A surface that mixes exposed hydrophobic side chains with charges of both signs poses an awkward problem: a binder must cover the greasy parts while compensating any polar group it shields from water. The site considered here, on a protein-tyrosine-phosphatase, was such a surface, formed mostly by helices with some strand and loop. The binder was a nanobody. All structures and effects on binding described here were inferred by computation, and none was observed in an experiment.

Target sequence: MPRTPFNVLFVCLGNICRSPAGENIFRHLVESAELESKIHTDSAGTHDYQIGNAPDRRMKKTLQNRGIPSSGTARQFTEDDFLNYDLILTMDTDNYRHVTALDPDGSHRDKVIRFTDFCDDLDHQVTDVPDPYYGNGEGFEKVADMIEDGCQQLLAHVRKELS

Starting nanobody: DVQLVESGGGLVQAGGSLRLSCAASGFTFSKYWMYWGRQAPGKGREWVSDINGRGRLTYYASSVKGRFTISRDNAKNTLYLQMNNLKPEDTALYYCVKETVRNYVVSDVWGQGTQVTVSS

Here is the predicted structure of the unmutated complex.
């Protein structure tokens, strides 16, 4: 049995767009299923560019329009995260490479997952969640759609792990 | 309509092997997570193993890990469960399950099941 609570971490580059969206969408689903005592979530970034900053205001607005509150401050992923989290979800190939570089003996490799592997929608069965930072508002909506898709299957899977 | 037809069950001695198959139709098979569930006599349904649409992620209940292998053939719309080193405790009706998520609610579609009986 995995430990309780089951801990899920989302990782992107700066921890202000994609990984906070993962964290907050997943937290929202967990709370809606009344599982917040059994499932915890957080997010982190592969780089230090945005440490201390709140989620990007454009991503925050996108989530608010969907009824999803967002909070938190950016932090960098560290080796301690391998010990503290049961699943580590990387948003793109560069995120995957940075995270796995911190696991040189591969002892934690089974818990490092590409987020889009959880997606069901055929349009979302791609390698990467795109970085919306330099795009327009459509980019934030598309990212939120992909994350909602993957998070639904993620929750369904974690529930099976806890049963 | 979604149809899931399991086969490959039967009577086998402890330590033996069986391969279950599930023929799927009525949906885009490669899109969805699929899983095997089972129900032993007098017990509730139990998740056994799941696999994502592309077949890249597989997970197992602790009771079967190392003995069972889930796989899928998306060209043939078929889900498989290879069961090795079978134990009497594995005796159950085994179900193929299509995982469906709609409006943040998981809604599974279950087949009719195939019986596996493991004698000591």
């Amino acid at each position: 049995m995995p430990r309780t609570p089951f801990n899920v971490l989302f990782v992107c580059l700066g921890n202000i767009c994609r990984s906070p969206a993962g964290e907050n969408i997943f937290r929202h689903l967990v709370e809606s299923a009344e599982l917040e005592s059994k499932i915890h979530t957080d997010s982190a970034g592969t780089h230090d560019y945005q440490i201390g900053n709140a989620p990007d205001r454009r991503m925050k607005k996108t989530l608010q329009n969907r009824g999803i509150p967002s909070s938190g401050t950016a932090r960098q992923f560290t080796e301690d995260d391998f010990l503290n989290y049961d699943l580590i979800l990387t948003m793109d190939t560069d995120n995957y490479r940075h995270v796995t570089a911190l696991d040189p003996d591969g002892s934690h490799r089974d818990k490092v997952i590409r987020f889009t592997d959880f997606c069901d929608d055929l349009d979302h069965q791609v390698t990467d969640v795109p970085d919306p930072y330099y795009g327009n508002g459509e980019g934030f909506e598309k990212v939120a759609d992909m994350i909602e898709d993957g998070c639904q299957q993620l929750l369904a899977h974690v529930r099976k792990e806890l049963s | 309509d979604v149809q899931l037809v399991e086969s490959g069950g039967g009577l086998v001695q402890a330590g033996g092997s069986l391969r279950l198959s599930c023929a799927a139709s009525g949906f885009t098979f490669s899109k969805y997570w699929m899983y095997w569930g089972r129900q032993a006599p007098g017990k509730g349904r139990e998740w056994v193993s799941d696999i994502n649409g592309r077949g890249r992620l597989t997970y197992y209940a602790s009771s079967v890990k190392g003995r069972f292998t889930i796989s899928r053939d998306n060209a043939k719309n078929t889900l498989y469960l290879q069961m090795n080193n079978l134990k009497p405790e594995d005796t159950a009706l085994y179900y193929c399950v299509k995982e469906t998520v709609r409006n943040y609610v998981v809604s599974d579609v279950w087949g009719q099941g195939t019986q596996v009986t493991v004698s000591s």

Residues are numbered sequentially along each chain, without an antibody numbering scheme. In the starting model, the nanobody's binding loops CDR1 and CDR2 gathered around target Asp117 and Phe118, while CDR3 reached target Leu29 and Gln152. Aromatic and acidic binder residues surrounded target Lys160. Each variant was made from, and compared with, the best design so far, called the incumbent.

The first variant combined p.Leu57Ile in CDR2 with p.Tyr104Phe in CDR3. Leu57 had rested against target Ile113, Asp117 and Phe118. Tyr104 had lain against target Leu29 and Gln152, hydrogen bonding to Glu148 and, through its backbone, to Gln152. The pair was predicted to be severely damaging. No reliable binding arrangement emerged, so the shifted branch point and the missing hydroxyl could not be judged separately.

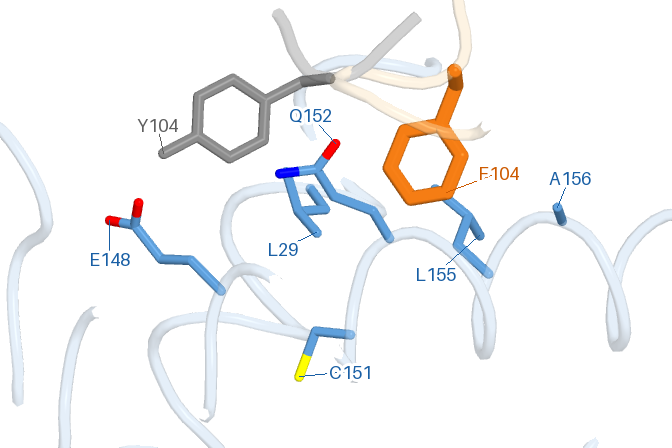
The p.Tyr104Phe mutation is overlaid on the earlier pose, with the old side chain gray, the new one orange, and target residues including Leu29, Glu148 and Gln152 blue. Each close-up shows one of several predicted models, with close polar atoms joined by dashes; some don't hold up in repeat predictions, and the text doesn't count them.

The mutation p.Arg102Glu reversed the charge of a CDR3 residue that had only grazed target Gln152. It was predicted to be advantageous, and this variant became the incumbent. Glu102 made equally little contact, although framework Trp47 now also leaned on target His157. Local contacts did not explain the gain, which may have been indirect.

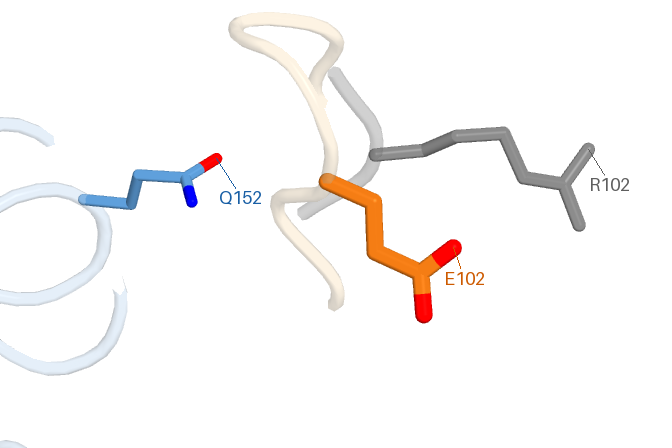
The p.Arg102Glu mutation is shown beside target Gln152.

In CDR2, p.Asp50Ser replaced an aspartate that had hydrogen bonded to target His157 and pressed against target Lys160 in a salt bridge. The change was predicted to be strongly advantageous and was carried forward. Ser50 scarcely reached Lys160, and binder Trp47 lost its contact with His157. A plausible explanation was that the carboxylate had cost more to strip of water than its bonds repaid, particularly as binder Glu99 already paired with the same lysine.

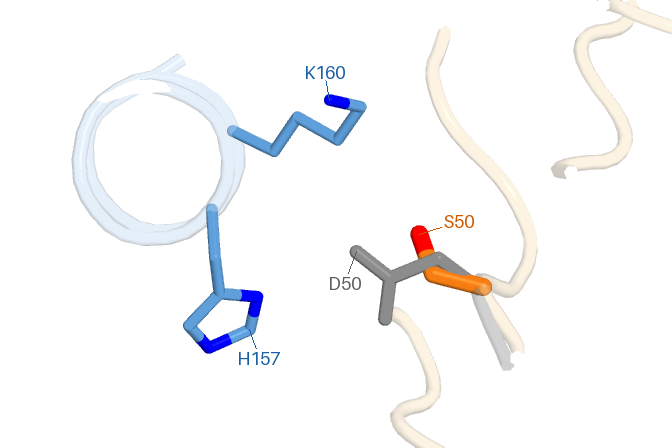
The p.Asp50Ser mutation is shown with target His157 and Lys160.

The next variant joined p.Tyr32Glu in CDR1 to p.Ser50Asp. Tyr32 had made only glancing contact with target Asp120, as had Ser50 with target Lys160. Together the mutations were predicted to be severely damaging, and the nanobody could not be placed with confidence. Restoring Asp50 undid a large gain and could have sufficed to explain the result. Repulsion between Glu32 and target Asp120 was possible but was not tested alone.

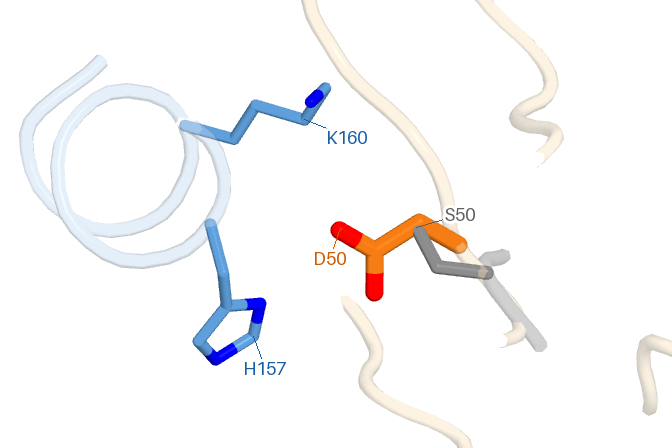
The p.Ser50Asp mutation is shown near target His157 and Lys160.

Another pairing was p.Trp33Phe with p.Glu102Met. In CDR1, Trp33 had covered target Phe118 and Gln153 and hydrogen bonded to the Phe118 backbone, while Glu102 had merely brushed target Gln152. This combination was predicted to be advantageous, and both mutations entered the incumbent. Phe33 kept the packing and, in place of the old hydrogen bond, made one from its own backbone to target Asp120. The backbone of Met102 bonded to Gln152, while binder Tyr104 gave up its backbone bond there and gained a hydrogen bond to target His28. Binder Trp47 regained target His157. The smaller ring, a resettled CDR3, or both could have been responsible.

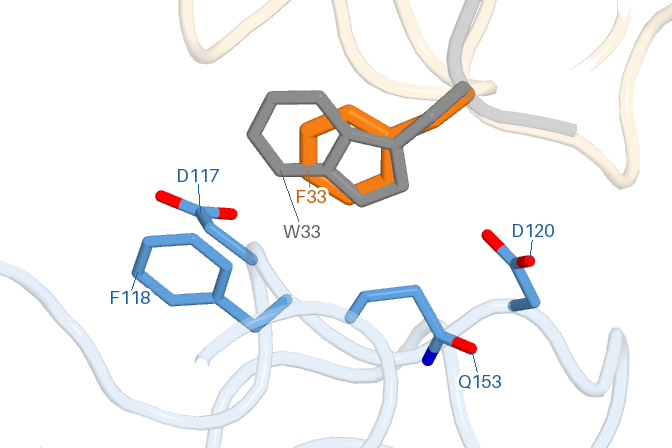
The p.Trp33Phe mutation is shown among target Asp117, Phe118, Asp120 and Gln153.

The mutation p.Leu57Ile was then made alone, at the leucine that lay across target Ile113, Asp117 and Phe118. It was predicted to be damaging. Ile57 no longer reached Ile113 in this model, and binder Trp47 and Tyr104 lost their links to target His157 and His28, respectively. Isoleucine has the same mass as leucine but branches nearer the backbone, which may have altered how the whole nanobody sat.

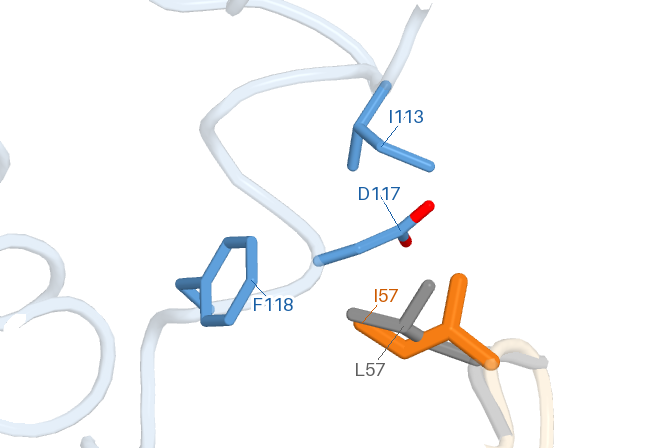
The p.Leu57Ile mutation is shown against target Ile113, Asp117 and Phe118.

In CDR1, p.Lys31Tyr exchanged a lysine that had lain along target Asp120 and Leu122, with its backbone hydrogen bonded to target Gln125. The tyrosine was predicted to be highly damaging. Without a trustworthy complex the reason remained conjecture, but a flexible cation probably suited this acidic loop better than a bulky, neutral ring.

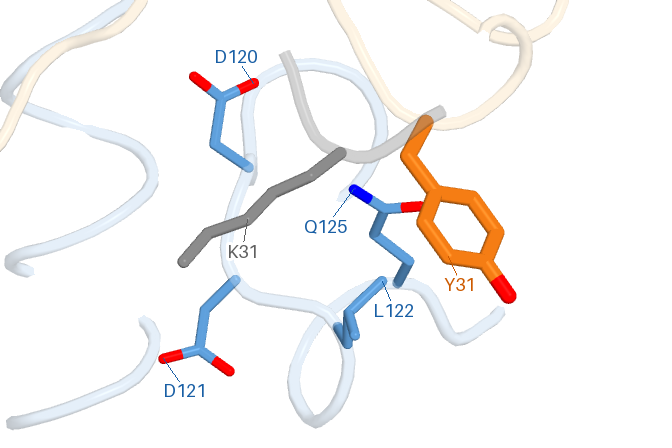
The p.Lys31Tyr mutation is shown with target Asp120, Asp121, Leu122 and Gln125.

With p.Tyr35Glu, an acid replaced the CDR1 ring that had packed against target Lys160. The exchange was predicted to be severely damaging and left the binding geometry uncertain. Although glutamate can pair with lysine, much of a lysine side chain is hydrocarbon. The ring had probably offered it a surface that another carboxylate could not supply.

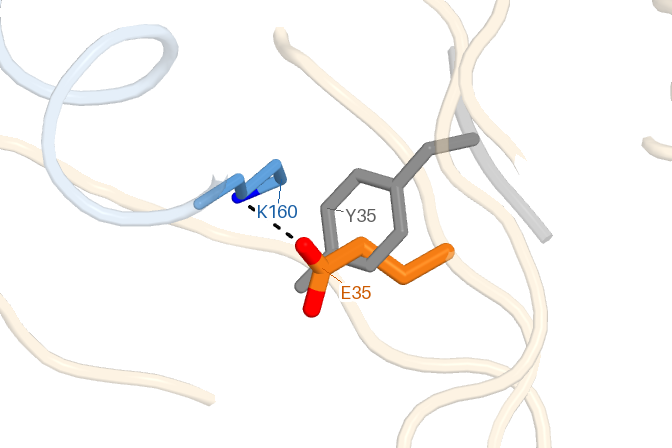
The p.Tyr35Glu mutation is shown beside target Lys160.

The mutation p.Asn103Gln lengthened a CDR3 residue whose backbone had hydrogen bonded to target Gln152. The extra methylene was predicted to be damaging. Gln103 preserved that bond, but neighboring Tyr104 lost its bond to target His28, suggesting that the asparagine had helped to shape the loop.

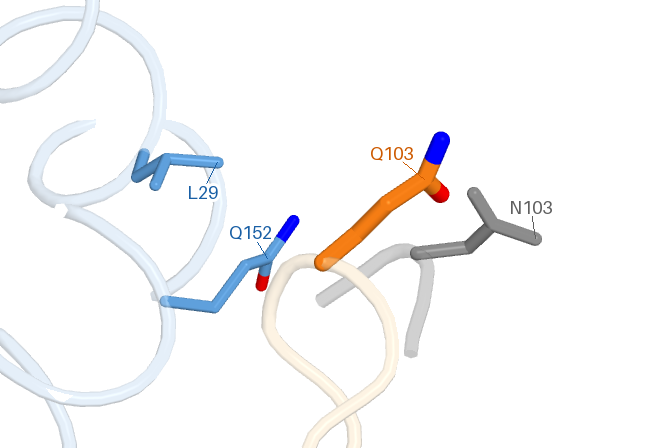
The p.Asn103Gln mutation is shown with target Leu29 and Gln152.

A double CDR1 variant carried p.Lys31His and p.Tyr35Gln. Lys31 had engaged target Asp120, Leu122 and Gln125, and Tyr35 had flanked target Lys160. Predicted to be highly damaging, the pair yielded no dependable model of the complex. The loss of a long cation and of an aromatic surface fitted the earlier results at these positions, though the blame could not be divided.

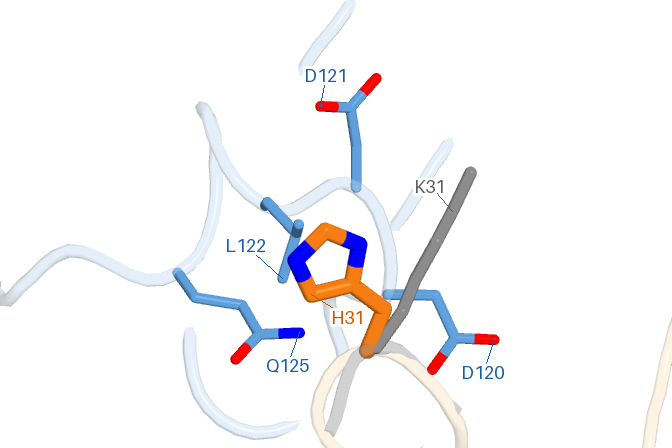
The p.Lys31His mutation is overlaid on the earlier pose near target Asp120, Asp121, Leu122 and Gln125.

Next, p.Leu57Ile was combined with p.Asn103Arg, altering both the leucine over target Ile113, Asp117 and Phe118 and the asparagine whose backbone met target Gln152. The effect was predicted to be severely damaging, and no contacts could be assigned with confidence. Because Ile57 alone had done less harm to the same incumbent, the long, charged arginine probably added to the loss.

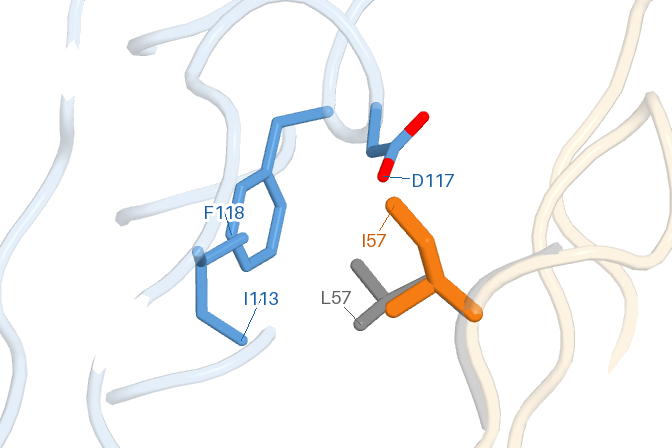
The p.Leu57Ile mutation is overlaid on the earlier pose with target Ile113, Asp117 and Phe118.

The single mutation p.Asn103Ser shortened the same asparagine, which had held target Gln152 through its backbone. Serine was predicted to be strongly damaging. It kept no persistent contact with the target, and binder Trp47, Arg54 and Val101 lost interactions with target His157, Gln125 and Gln152, respectively. Since both longer and shorter replacements fared poorly, asparagine seemed to support a particular CDR3 conformation. A backbone contact had not made the side chain dispensable.

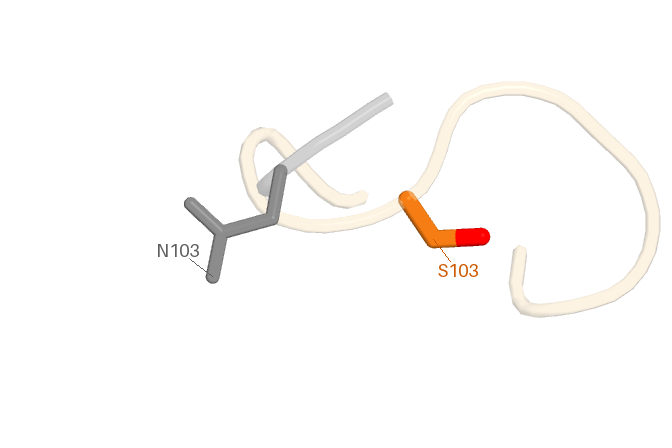
The p.Asn103Ser mutation is shown with the old binder laid onto the new pose, where no target residue is near enough to draw.

The mutations p.Phe33Leu and p.Arg54Val came together. Phe33 had covered target Phe118 and Gln153 and bonded through its backbone to target Asp120. Arg54, in CDR2, had lain against target Gln125 and hydrogen bonded to its backbone. This pairing was predicted to be severely damaging. Leu33 only skimmed Asp120, Val54 hardly met Gln125, and binder Tyr104 lost its bond to target His28. Both replacements apparently lacked the reach of the originals, but neither was examined alone.

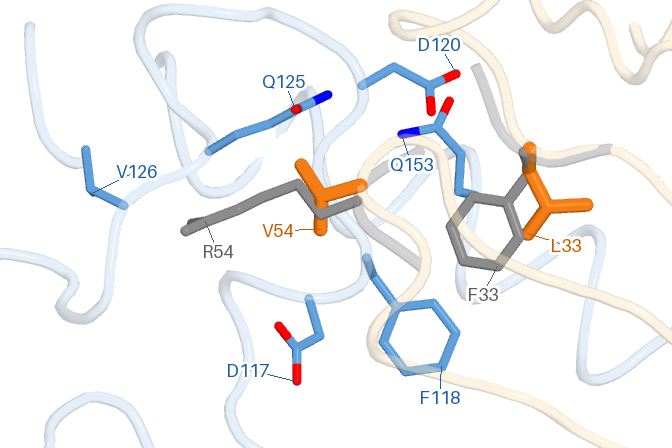
The p.Phe33Leu and p.Arg54Val mutations are shown with target residues including Phe118, Asp120, Gln125 and Gln153.

Another variant coupled p.Leu57Trp with p.Tyr104Phe. Leu57 had occupied the patch of target Ile113, Asp117 and Phe118, while Tyr104 had touched target Leu29 and hydrogen bonded to target His28. These changes were predicted to be highly damaging, with no credible placement of the nanobody. The indole may have been too large for the patch, and phenylalanine lacked the hydrogen-bonding hydroxyl. Either could have mattered.

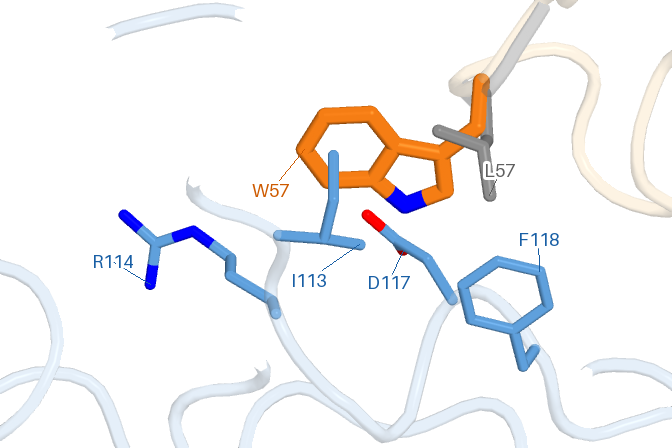
The p.Leu57Trp mutation is overlaid on the earlier pose beside target Ile113, Arg114, Asp117 and Phe118.

Adjacent CDR2 residues were changed by p.Leu57Ile and p.Thr58Lys. Leu57 had contacted target Ile113, Asp117 and Phe118, whereas Thr58 had no lasting partner on the target. The combination was predicted to be damaging. Lys58 likewise found no partner, and Ile57 this time retained the leucine's contacts, so separation from Ile113 could not be a general explanation for the cost of isoleucine. Binder Tyr104 returned to target Gln152 and lost its bond to target His28, a loss also seen with Ile57 alone that hinted at a shift transmitted across the interface.

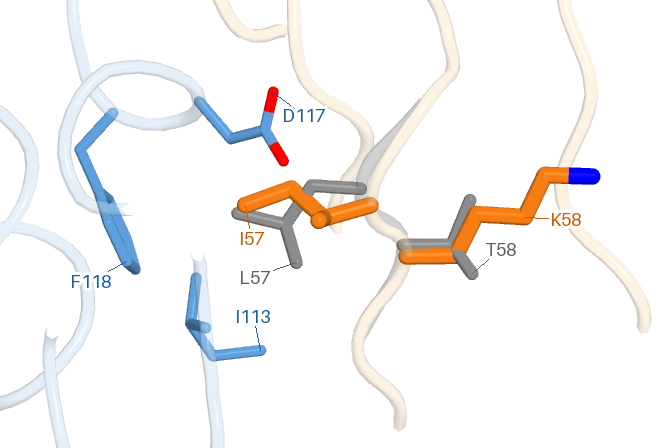
The p.Leu57Ile and p.Thr58Lys mutations are shown with target Ile113, Asp117 and Phe118.

The best design overall was therefore the fifth variant, which differed from the start by p.Trp33Phe, p.Asp50Ser and p.Arg102Met. It was predicted to be far better than the starting nanobody, and its interface was modelled with confidence.

Its sequence was: DVQLVESGGGLVQAGGSLRLSCAASGFTFSKYFMYWGRQAPGKGREWVSSINGRGRLTYYASSVKGRFTISRDNAKNTLYLQMNNLKPEDTALYYCVKETVMNYVVSDVWGQGTQVTVSS

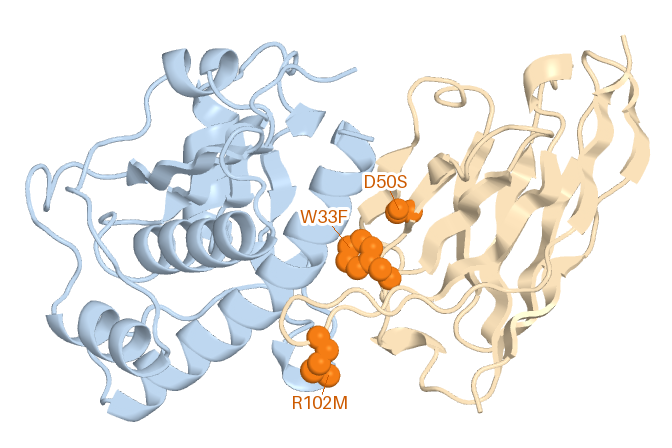
The whole final complex is shown with the target pale blue, the binder pale orange, and the side chains that differ from the start as orange spheres.

For this target, the predictions favored closely fitted hydrophobic side chains around target Phe118: an aromatic ring at binder position 33, phenylalanine in the best design, and leucine in preference to isoleucine at 57. Around target Lys160 they favored the ring of binder Tyr35 and a small, neutral serine at 50, with Trp47 packing nearby and Glu99 supplying the salt bridge. Toward the target loop bearing Asp120 and Gln125, the best design kept the long, basic Lys31 and Arg54, though the evidence for the arginine came only from a double mutation. In CDR3 the predictions favored Asn103, with backbone bonds from positions 102 and 103 to target Gln152 and with Tyr104 directed toward target His28 and Leu29. They argued against extra acids at binder positions 35 and 50, a bulky ring at 31, and any assumption that a chemically similar residue would be tolerated at 57 or 103.